# Nanobody substitutions against a MobA-like NTP transferase domain

A helical leucine stands out among the glutamates and arginines at one site on the target, a MobA-like NTP transferase domain-containing protein. The structures and binding effects described here may be plausible, but all are computed and none is measured.

Target sequence: MIIIMAGGKSSRMGREKPVLKIAGKEMLLWVYEQAEAVGEVLVALSRHTPRTRELCLREGIEFVDTPGRGYVKDVQWLLREFGPFISLSSDIPFVKSSDIYSLLKEFDGKVSLTGVLPLEVVPKDLTPYSYMGYAIVGINGVAKEGEKFFVFSNPLLALNVNTPRELELAKRVAEIIRVRGIR

Starting nanobody: QWQLVESGGGLVQAGGSLRLSCTASGRDSSLFLMGWYRQTAGNEREWVAYIFSNGDTYYADSVKGRFTISRDNAKNTVYLQMNSLKPEDTAVYYCAARPKRGRTGPSRSGFISWGQGTPVTVSS

The predicted pose of the binder on its target:
């Protein structure tokens, strides 16, 4: 099971991030379309995300409402309700189905996997959250115990859309992908 | 072959009730998001209600508190109980099914399977 984490407060953007449009398509749909090619998908929403709920209803996308108590508590709640799962951030519009599948193949449901990207491949004008020489990317295996890194190779995973500047960059990247047929 | 067949439409006075049925064949509908849509003349189809594969239900604001979606897994059938009907509920009602996995086409706005529709007319 893949769960797209879309229930967070959007304090940095002032708006619900999953419904922001990139090249005419909501950011959630960029992520969801790649995920549904891999496996069963559920969207995690909360009381903070009424606009994202409206989008899911319009598009016929299954969702679950979380307690809305922050990312860590909501992930723990989902783990109790559904067991181990692949978590996917809603703010990584250039995730590919192959990225998700590569982690899924290694995920045994027993040891958590934290998706990372080496900082040296991150574009210089991006500032992702980082730890120990890695950018933390929004693709994880969630399990009860343990943690190890899973290293991705797609540098576009470093583009997390958290600011208006990152949104404009995402729009430029989406146009390049559309024109060049990169998918 | 997966098929959806709607029934139960008809003419009813405002304030009345109808129960629509959607019977599936070929596949187990309990494994799908099942929904009802409606279409008025000159407009696009609009969603009315969903029943998710886990049994959770959701409604359009225009029908909340008046309509109830349910399923009978033994009959492979989804129902829409429509109470306190209003003239603005007049439409052709469509059952739709969406699989939880795997779309190969470019359009996500279309459900993979639609029924033929059942007309509902609410007279004032």
């Amino acid at each position: 099971m893949i769960i797209i984490m879309a229930g967070g407060k959007s304090s940095r953007m002032g708006r619900e991030k999953p419904v922001l449009k990139i090249a005419g398509k909501e950011m959630l749909l960029w992520v969801y379309e790649q995920a549904e090619a891999v496996g069963e998908v559920l969207v995690a929403l909360s009381r903070h995300t009424p606009r994202t709920r409206e989008l899911c209803l319009r598009e016929g996308i299954e969702f679950v409402d979380t307690p809305g108590r922050g990312y860590v508590k909501d992930v723990q709640w989902l783990l109790r309700e559904f067991g181990p799962f692949i978590s996917l951030s809603s703010d990584i519009p250039f995730v590919k189905s192959s990225d998700i599948y590569s982690l899924l193949k290694e995920f045994d449901g027993k040891v958590s996997l934290t998706g990372v990207l080496p900082l040296e491949v991150v574009p210089k004008d991006l500032t992702p959250y980082s730890y120990m020489g890695y950018a933390i990317v929004g693709i994880n295996g969630v399990a009860k115990e343990g943690e190890k890194f899973f290293v991705f190779s797609n540098p576009l995973l470093a583009l997390n859309v958290n600011t208006p500047r990152e949104l404009e960059l995402a729009k430029r990247v989406a146009e390049i992908i559309r024109v060049r047929g990169i998918r | 072959q997966w098929q959806l067949v709607e029934s139960g439409g008809g003419l009813v006075q405002a304030g009345g009730s109808l129960r629509l049925s959607c019977t599936a064949s070929g596949r187990d509908s309990s494994l799908f998001l099942m929904g009802w849509y409606r279409q008025t003349a000159g407009n696009e189809r609009e969603w009315v209600a969903y029943i998710f594969s886990n049994g959770d239900t959701y409604y359009a604001d225009s029908v909340k508190g008046r309509f109830t979606i349910s399923r009978d897994n033994a009959k492979n059938t989804v129902y829409l109980q429509m109470n306190s009907l209003k003239p603005e509920d007049t439409a052709v009602y469509y059952c739709a099914a969406r699989p939880k996995r795997g779309r190969t086409g470019p359009s996500r706005s279309g459900f993979i399977s639609w029924g033929q529709g059942t007309p509902v007319t609410v007279s004032s």

That leucine is target L57, covered at first by binder W47, Y50 and Y58. Numbering is sequential along each chain, with no antibody scheme. Each step alters the parent sequence, meaning the best binder so far.

## S53→K + Y58→M + R98→N

Predicted affinity falls with S53→K + Y58→M + R98→N. In the parent's CDR2, S53 hydrogen-bonds to target E62 and Y58 lies against target L57 and F63. In CDR3, R98 forms a salt bridge with target E36, which neutral asparagine cannot replace. The variant has no reliable placement, and any of the three substitutions could be responsible.

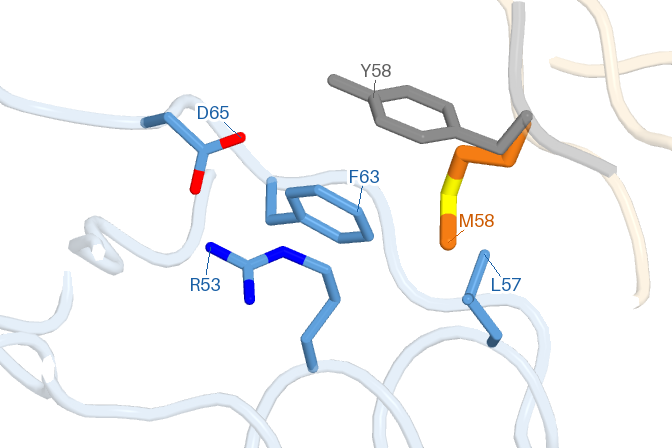
Y58→M, with the old side chain gray, the new one orange, and target R53, L57, F63 and D65 blue. In every panel, a dashed line is a polar contact in that particular model; the discussion ignores those that don't recur across predictions.

## F52→A + K100→R + T104→N

With F52→A + K100→R + T104→N, predicted affinity falls. Alanine removes a CDR2 ring resting on target E62 and F63. In CDR3, arginine retains the charge that pairs K100 with target E40, and T104 has no steady partner. Lost packing is a plausible cause, though the new arrangement is uncertain.

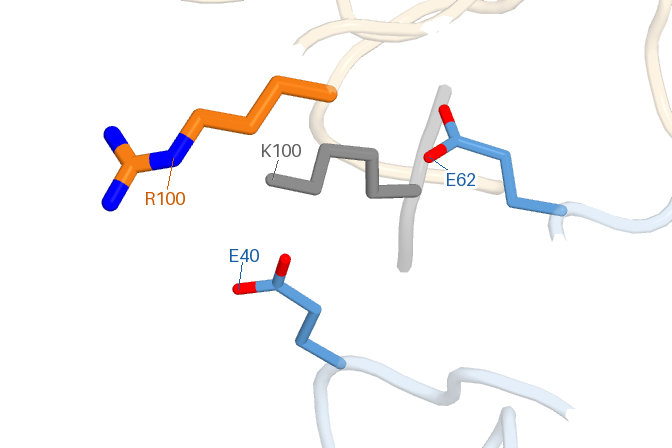
K100→R beside target E40 and E62.

## R103→H

R103→H makes predicted affinity fall. This CDR3 arginine only grazes target E36, and the variant cannot be placed confidently, so contacts explain little. Its positive charge may suit the acidic surroundings.

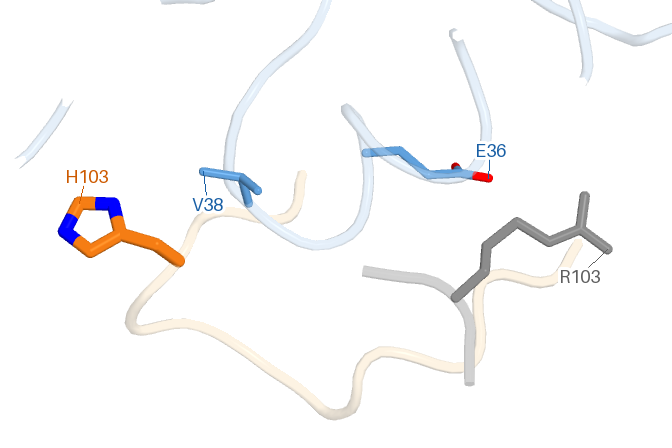
R103→H near target E36 and V38.

## F52→Y + R108→W

The pair F52→Y + R108→W brings a fall in predicted affinity. Tyrosine adds a hydroxyl to the ring contacting target E62 and F63, while tryptophan gives up a CDR3 salt bridge to target E33. Either might explain why no clear binding mode emerges.

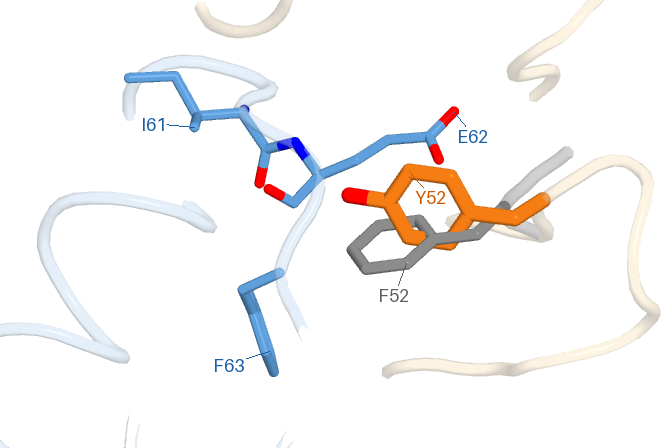
F52→Y beside target I61, E62 and F63.

## R101→Y

Predicted affinity falls after R101→Y. The CDR3 arginine lies against target G39, in a loop near several glutamates. A neutral ring may suit that spot less well, although its own contacts are unresolved.

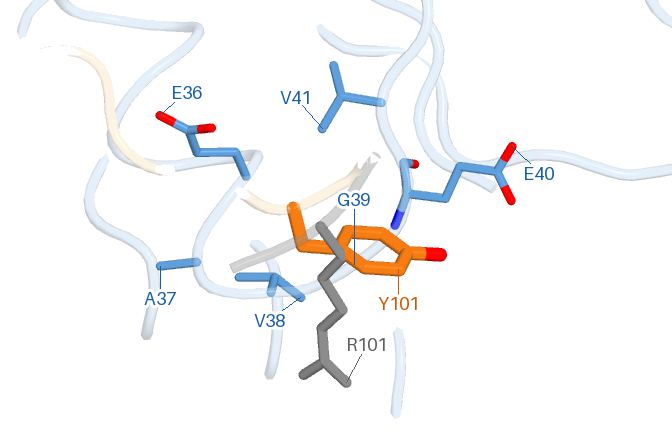
R101→Y along the target stretch from E36 to V41.

## L33→S + F52→L

Under L33→S + F52→L, predicted affinity falls. The parent's L33, in CDR1, covers target G60 and E62, beside the patch under binder F52. Shrinking both side chains may remove too much nonpolar surface, and the modelled complex becomes uncertain.

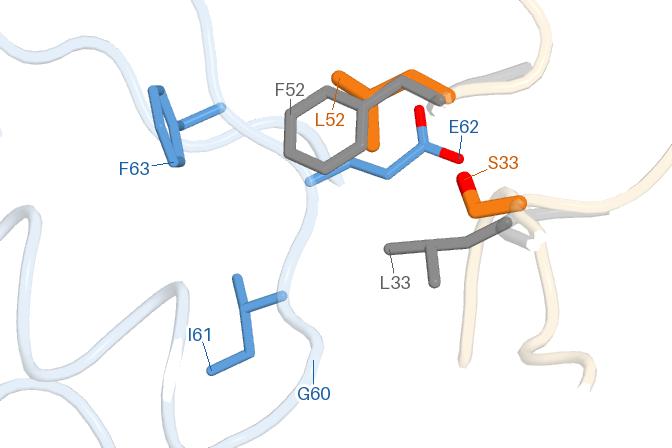
L33→S + F52→L facing target G60, I61, E62 and F63.

## Y50→V

Predicted affinity rises sharply with Y50→V, which enters the parent sequence. The CDR2 tyrosine covers target L57 and G60 and hydrogen-bonds to that leucine's backbone, whereas valine only brushes the leucine.

The gains lie elsewhere. Binder framework residues Y37 and W47 now hydrogen-bond to the target's L57 backbone and E54, respectively, and binder M34 replaces L33 against target G60. The smaller side chain probably lets the framework settle closer, so a residue with good contacts can still obstruct a better fit.

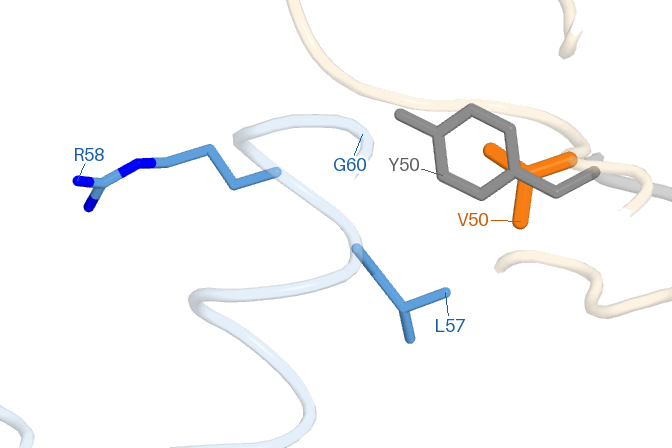
Y50→V beside target L57, R58 and G60.

## F52→K + R101→K

With F52→K + R101→K, predicted affinity falls steeply. In the current parent, F52 spans target I61, E62 and F63, and R101 leans on target E36 and E40. Lysine matches the acids in charge but may not replace this packing. The variant has no dependable pose to show which loss matters.

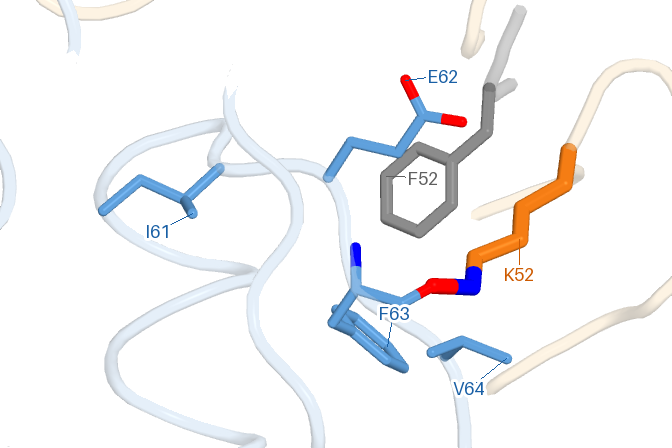
F52→K near target I61, E62, F63 and V64.

## R101→Y with V50 present

On this parent, R101→Y causes a large fall in predicted affinity. Arginine here contacts target E36 and E40, and tyrosine again leaves the complex poorly defined. Both isolated tests suggest that a flexible cation suits this acidic patch better than a bulky neutral ring.

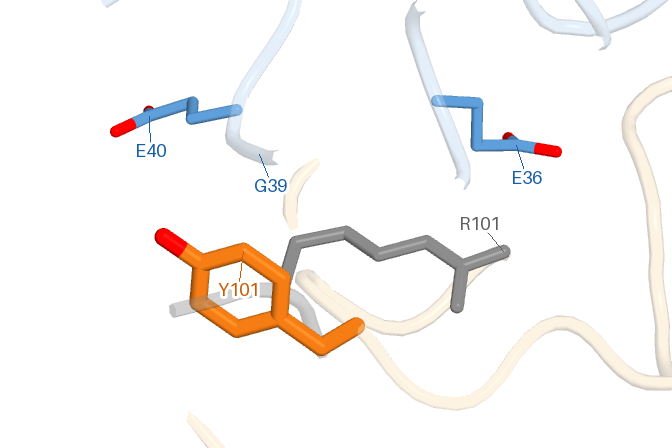
R101→Y beside target E36, G39 and E40.

## G102→K + R108→E + G110→S

Predicted affinity rises with G102→K + R108→E + G110→S, and all three CDR3 substitutions carry forward. Unlike the glycine it replaces, S110 hydrogen-bonds to target E36, using both backbone and side chain. Position 102 still has no steady partner, and position 108 loses a faint contact with target A37.

Nearby, binder T104 meets target L104, and binder G105 forms a backbone hydrogen bond with target V38. The loop appears to seat better, but serine cannot be credited alone.

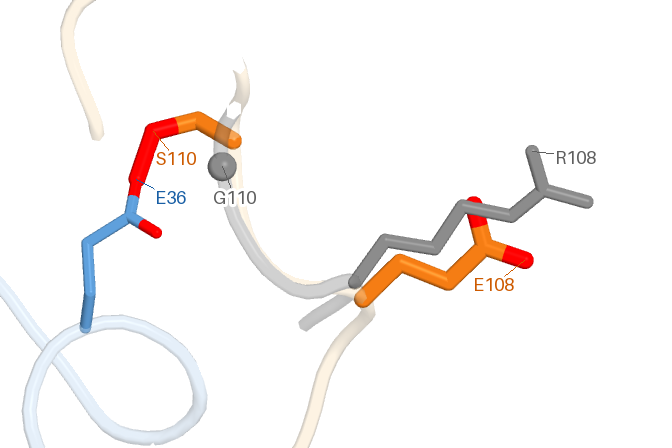
G110→S and R108→E with target E36.

## F52→N + Y58→K + S107→I

F52→N + Y58→K + S107→I makes predicted affinity fall sharply. Polar side chains replace both rings contacting target F63, probably weakening the nonpolar patch. Branched isoleucine might also disturb the backbone hydrogen bond between binder S107 and target A37. The new contacts cannot be assigned.

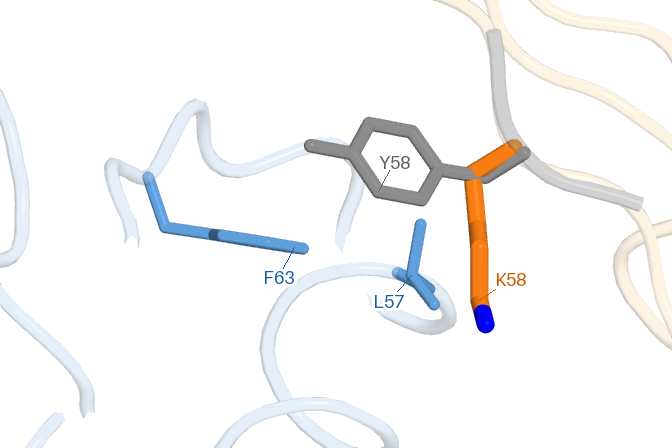
Y58→K facing target L57 and F63.

## Y58→F + T104→H

After Y58→F + T104→H, predicted affinity falls a long way. Phenylalanine retains the ring that covers target L57 and F63, dropping only the hydroxyl, while histidine may be too bulky where threonine meets target L104. With both changed and no trustworthy placement, even the conservative substitution cannot be assumed harmless.

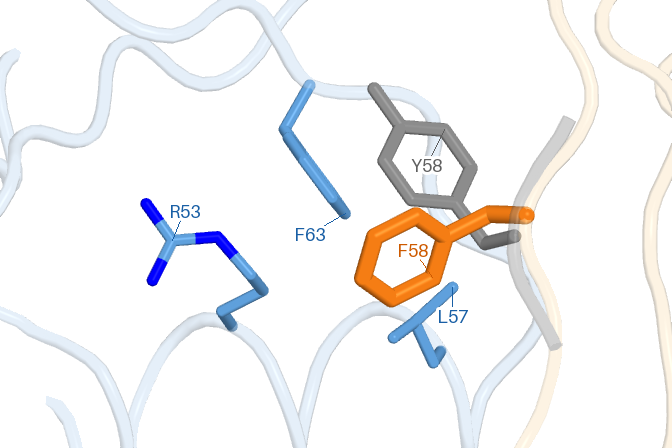
Y58→F among target R53, L57 and F63.

## F52→L + D56→R

With F52→L + D56→R, predicted affinity rises, and both join the parent sequence. Leucine preserves the packing against target E62 and F63, so an aromatic ring is dispensable here. In CDR2, D56 has no steady contact, but R56 forms a salt bridge with target D65.

Binder F32, Y58 and I112 also gain contacts with target E40, R53 and G60, respectively. The charge reversal plausibly helps, though it is not tested alone.

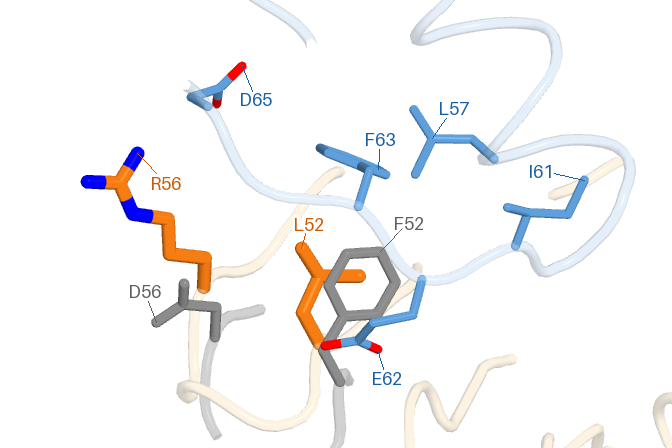
F52→L + D56→R beside target L57, E62, F63 and D65.

## F32→V + L52→Y + R103→K

Predicted affinity falls steeply with F32→V + L52→Y + R103→K. In CDR1, V32 keeps contact with target E62 but loses target E40, while position 103 remains peripheral. Y52 retains its packing and adds a hydrogen bond to the target's I61 backbone, and binder K100 gains a salt bridge to target E40.

However, binder L33 and S53 lose their hydrogen bonds to target E62. That network seems worth more than the additions.

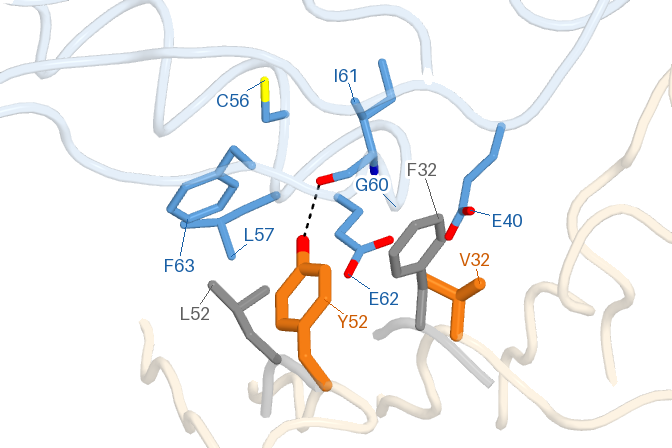
L52→Y and F32→V with target E40, I61, E62 and F63.

## N54→Y + R101→H

N54→Y + R101→H leaves predicted affinity about level, and the parent sequence stays. In CDR2, Y54 exchanges a glancing contact with target E62 for a hydrogen bond to the target's F63 backbone. H101 only skims target E40, giving up arginine's packing on that loop and its bond to the target's E36 backbone. Gain and loss may cancel.

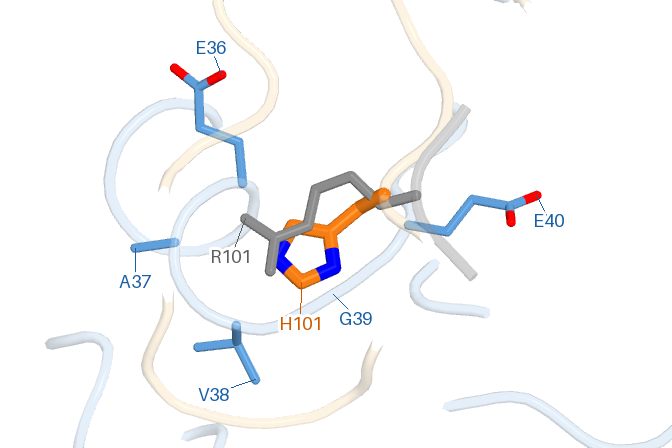
R101→H along the target stretch from E36 to E40.

## V50→L

A large fall in predicted affinity follows V50→L. Valine by now rests against target L57, whereas the leucine variant finds no convincing fit. Since valine also outperforms tyrosine, space here appears limited to a compact side chain.

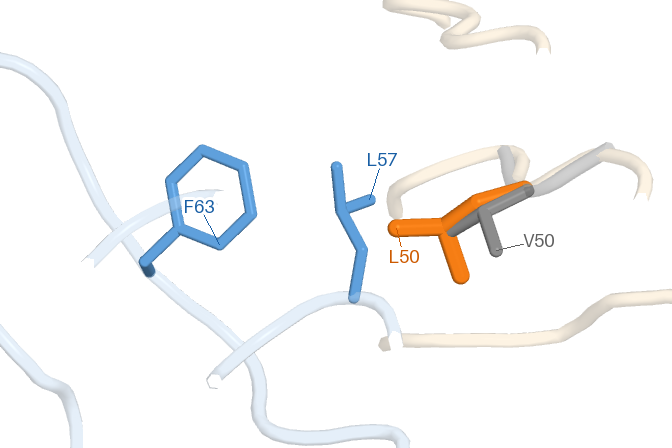
V50→L near target L57 and F63.

## S53→R + S110→K

Predicted affinity falls with S53→R + S110→K. Binder R53 gains a salt bridge to target E40 and keeps its backbone bond to target E62, but serine's side-chain bond disappears. K110 loses the hydrogen bond that S110 now makes to the target's E36 backbone. Despite added packing by binder R98 and F111, well-placed hydroxyls seem preferable to extra charge.

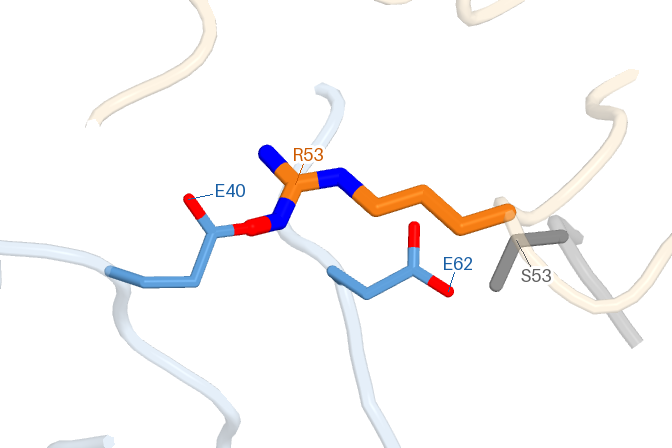
S53→R beside target E40 and E62.

## The resulting design

The best design carries Y50→V + F52→L + D56→R + G102→K + R108→E + G110→S, with predicted affinity far above the start.

Final sequence: QWQLVESGGGLVQAGGSLRLSCTASGRDSSLFLMGWYRQTAGNEREWVAVILSNGRTYYADSVKGRFTISRDNAKNTVYLQMNSLKPEDTAVYYCAARPKRKRTGPSESSFISWGQGTPVTVSS

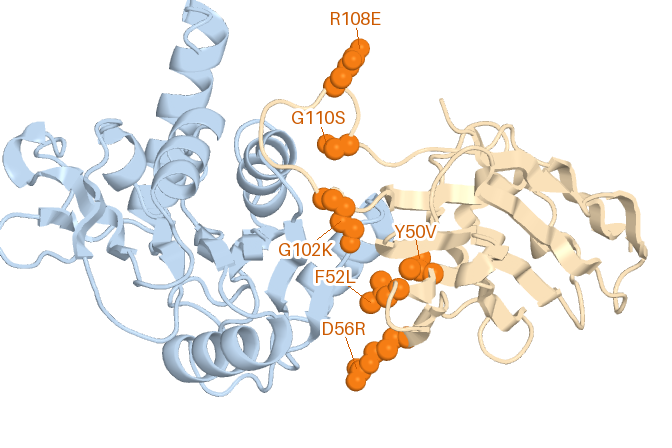
The whole final complex, with the target pale blue, the binder pale orange and side chains that differ from the start as orange spheres.

## What this target wants

Around target L57, the predictions favor a compact valine at binder position 50, with aromatic Y37, W47 and Y58 supplying hydrogen bonds and packing. Along the target's E62 to D65 stretch, they favor a hydrophobic residue at binder position 52, arginine at 56, and hydrogen bonds from binder S53 and the L33 backbone to target E62. In CDR3, the favored design holds target E36 through R98, R101 and S110, with binder T104 against target L104.

The clearest things to avoid, by prediction, are leucine or tyrosine at binder position 50 and tyrosine at 101. Histidine at 103 also fares worse in the starting design. Combined substitutions argue more tentatively against polar side chains at 52 and against long cations replacing the serines at 53 and 110, even on so acidic a surface.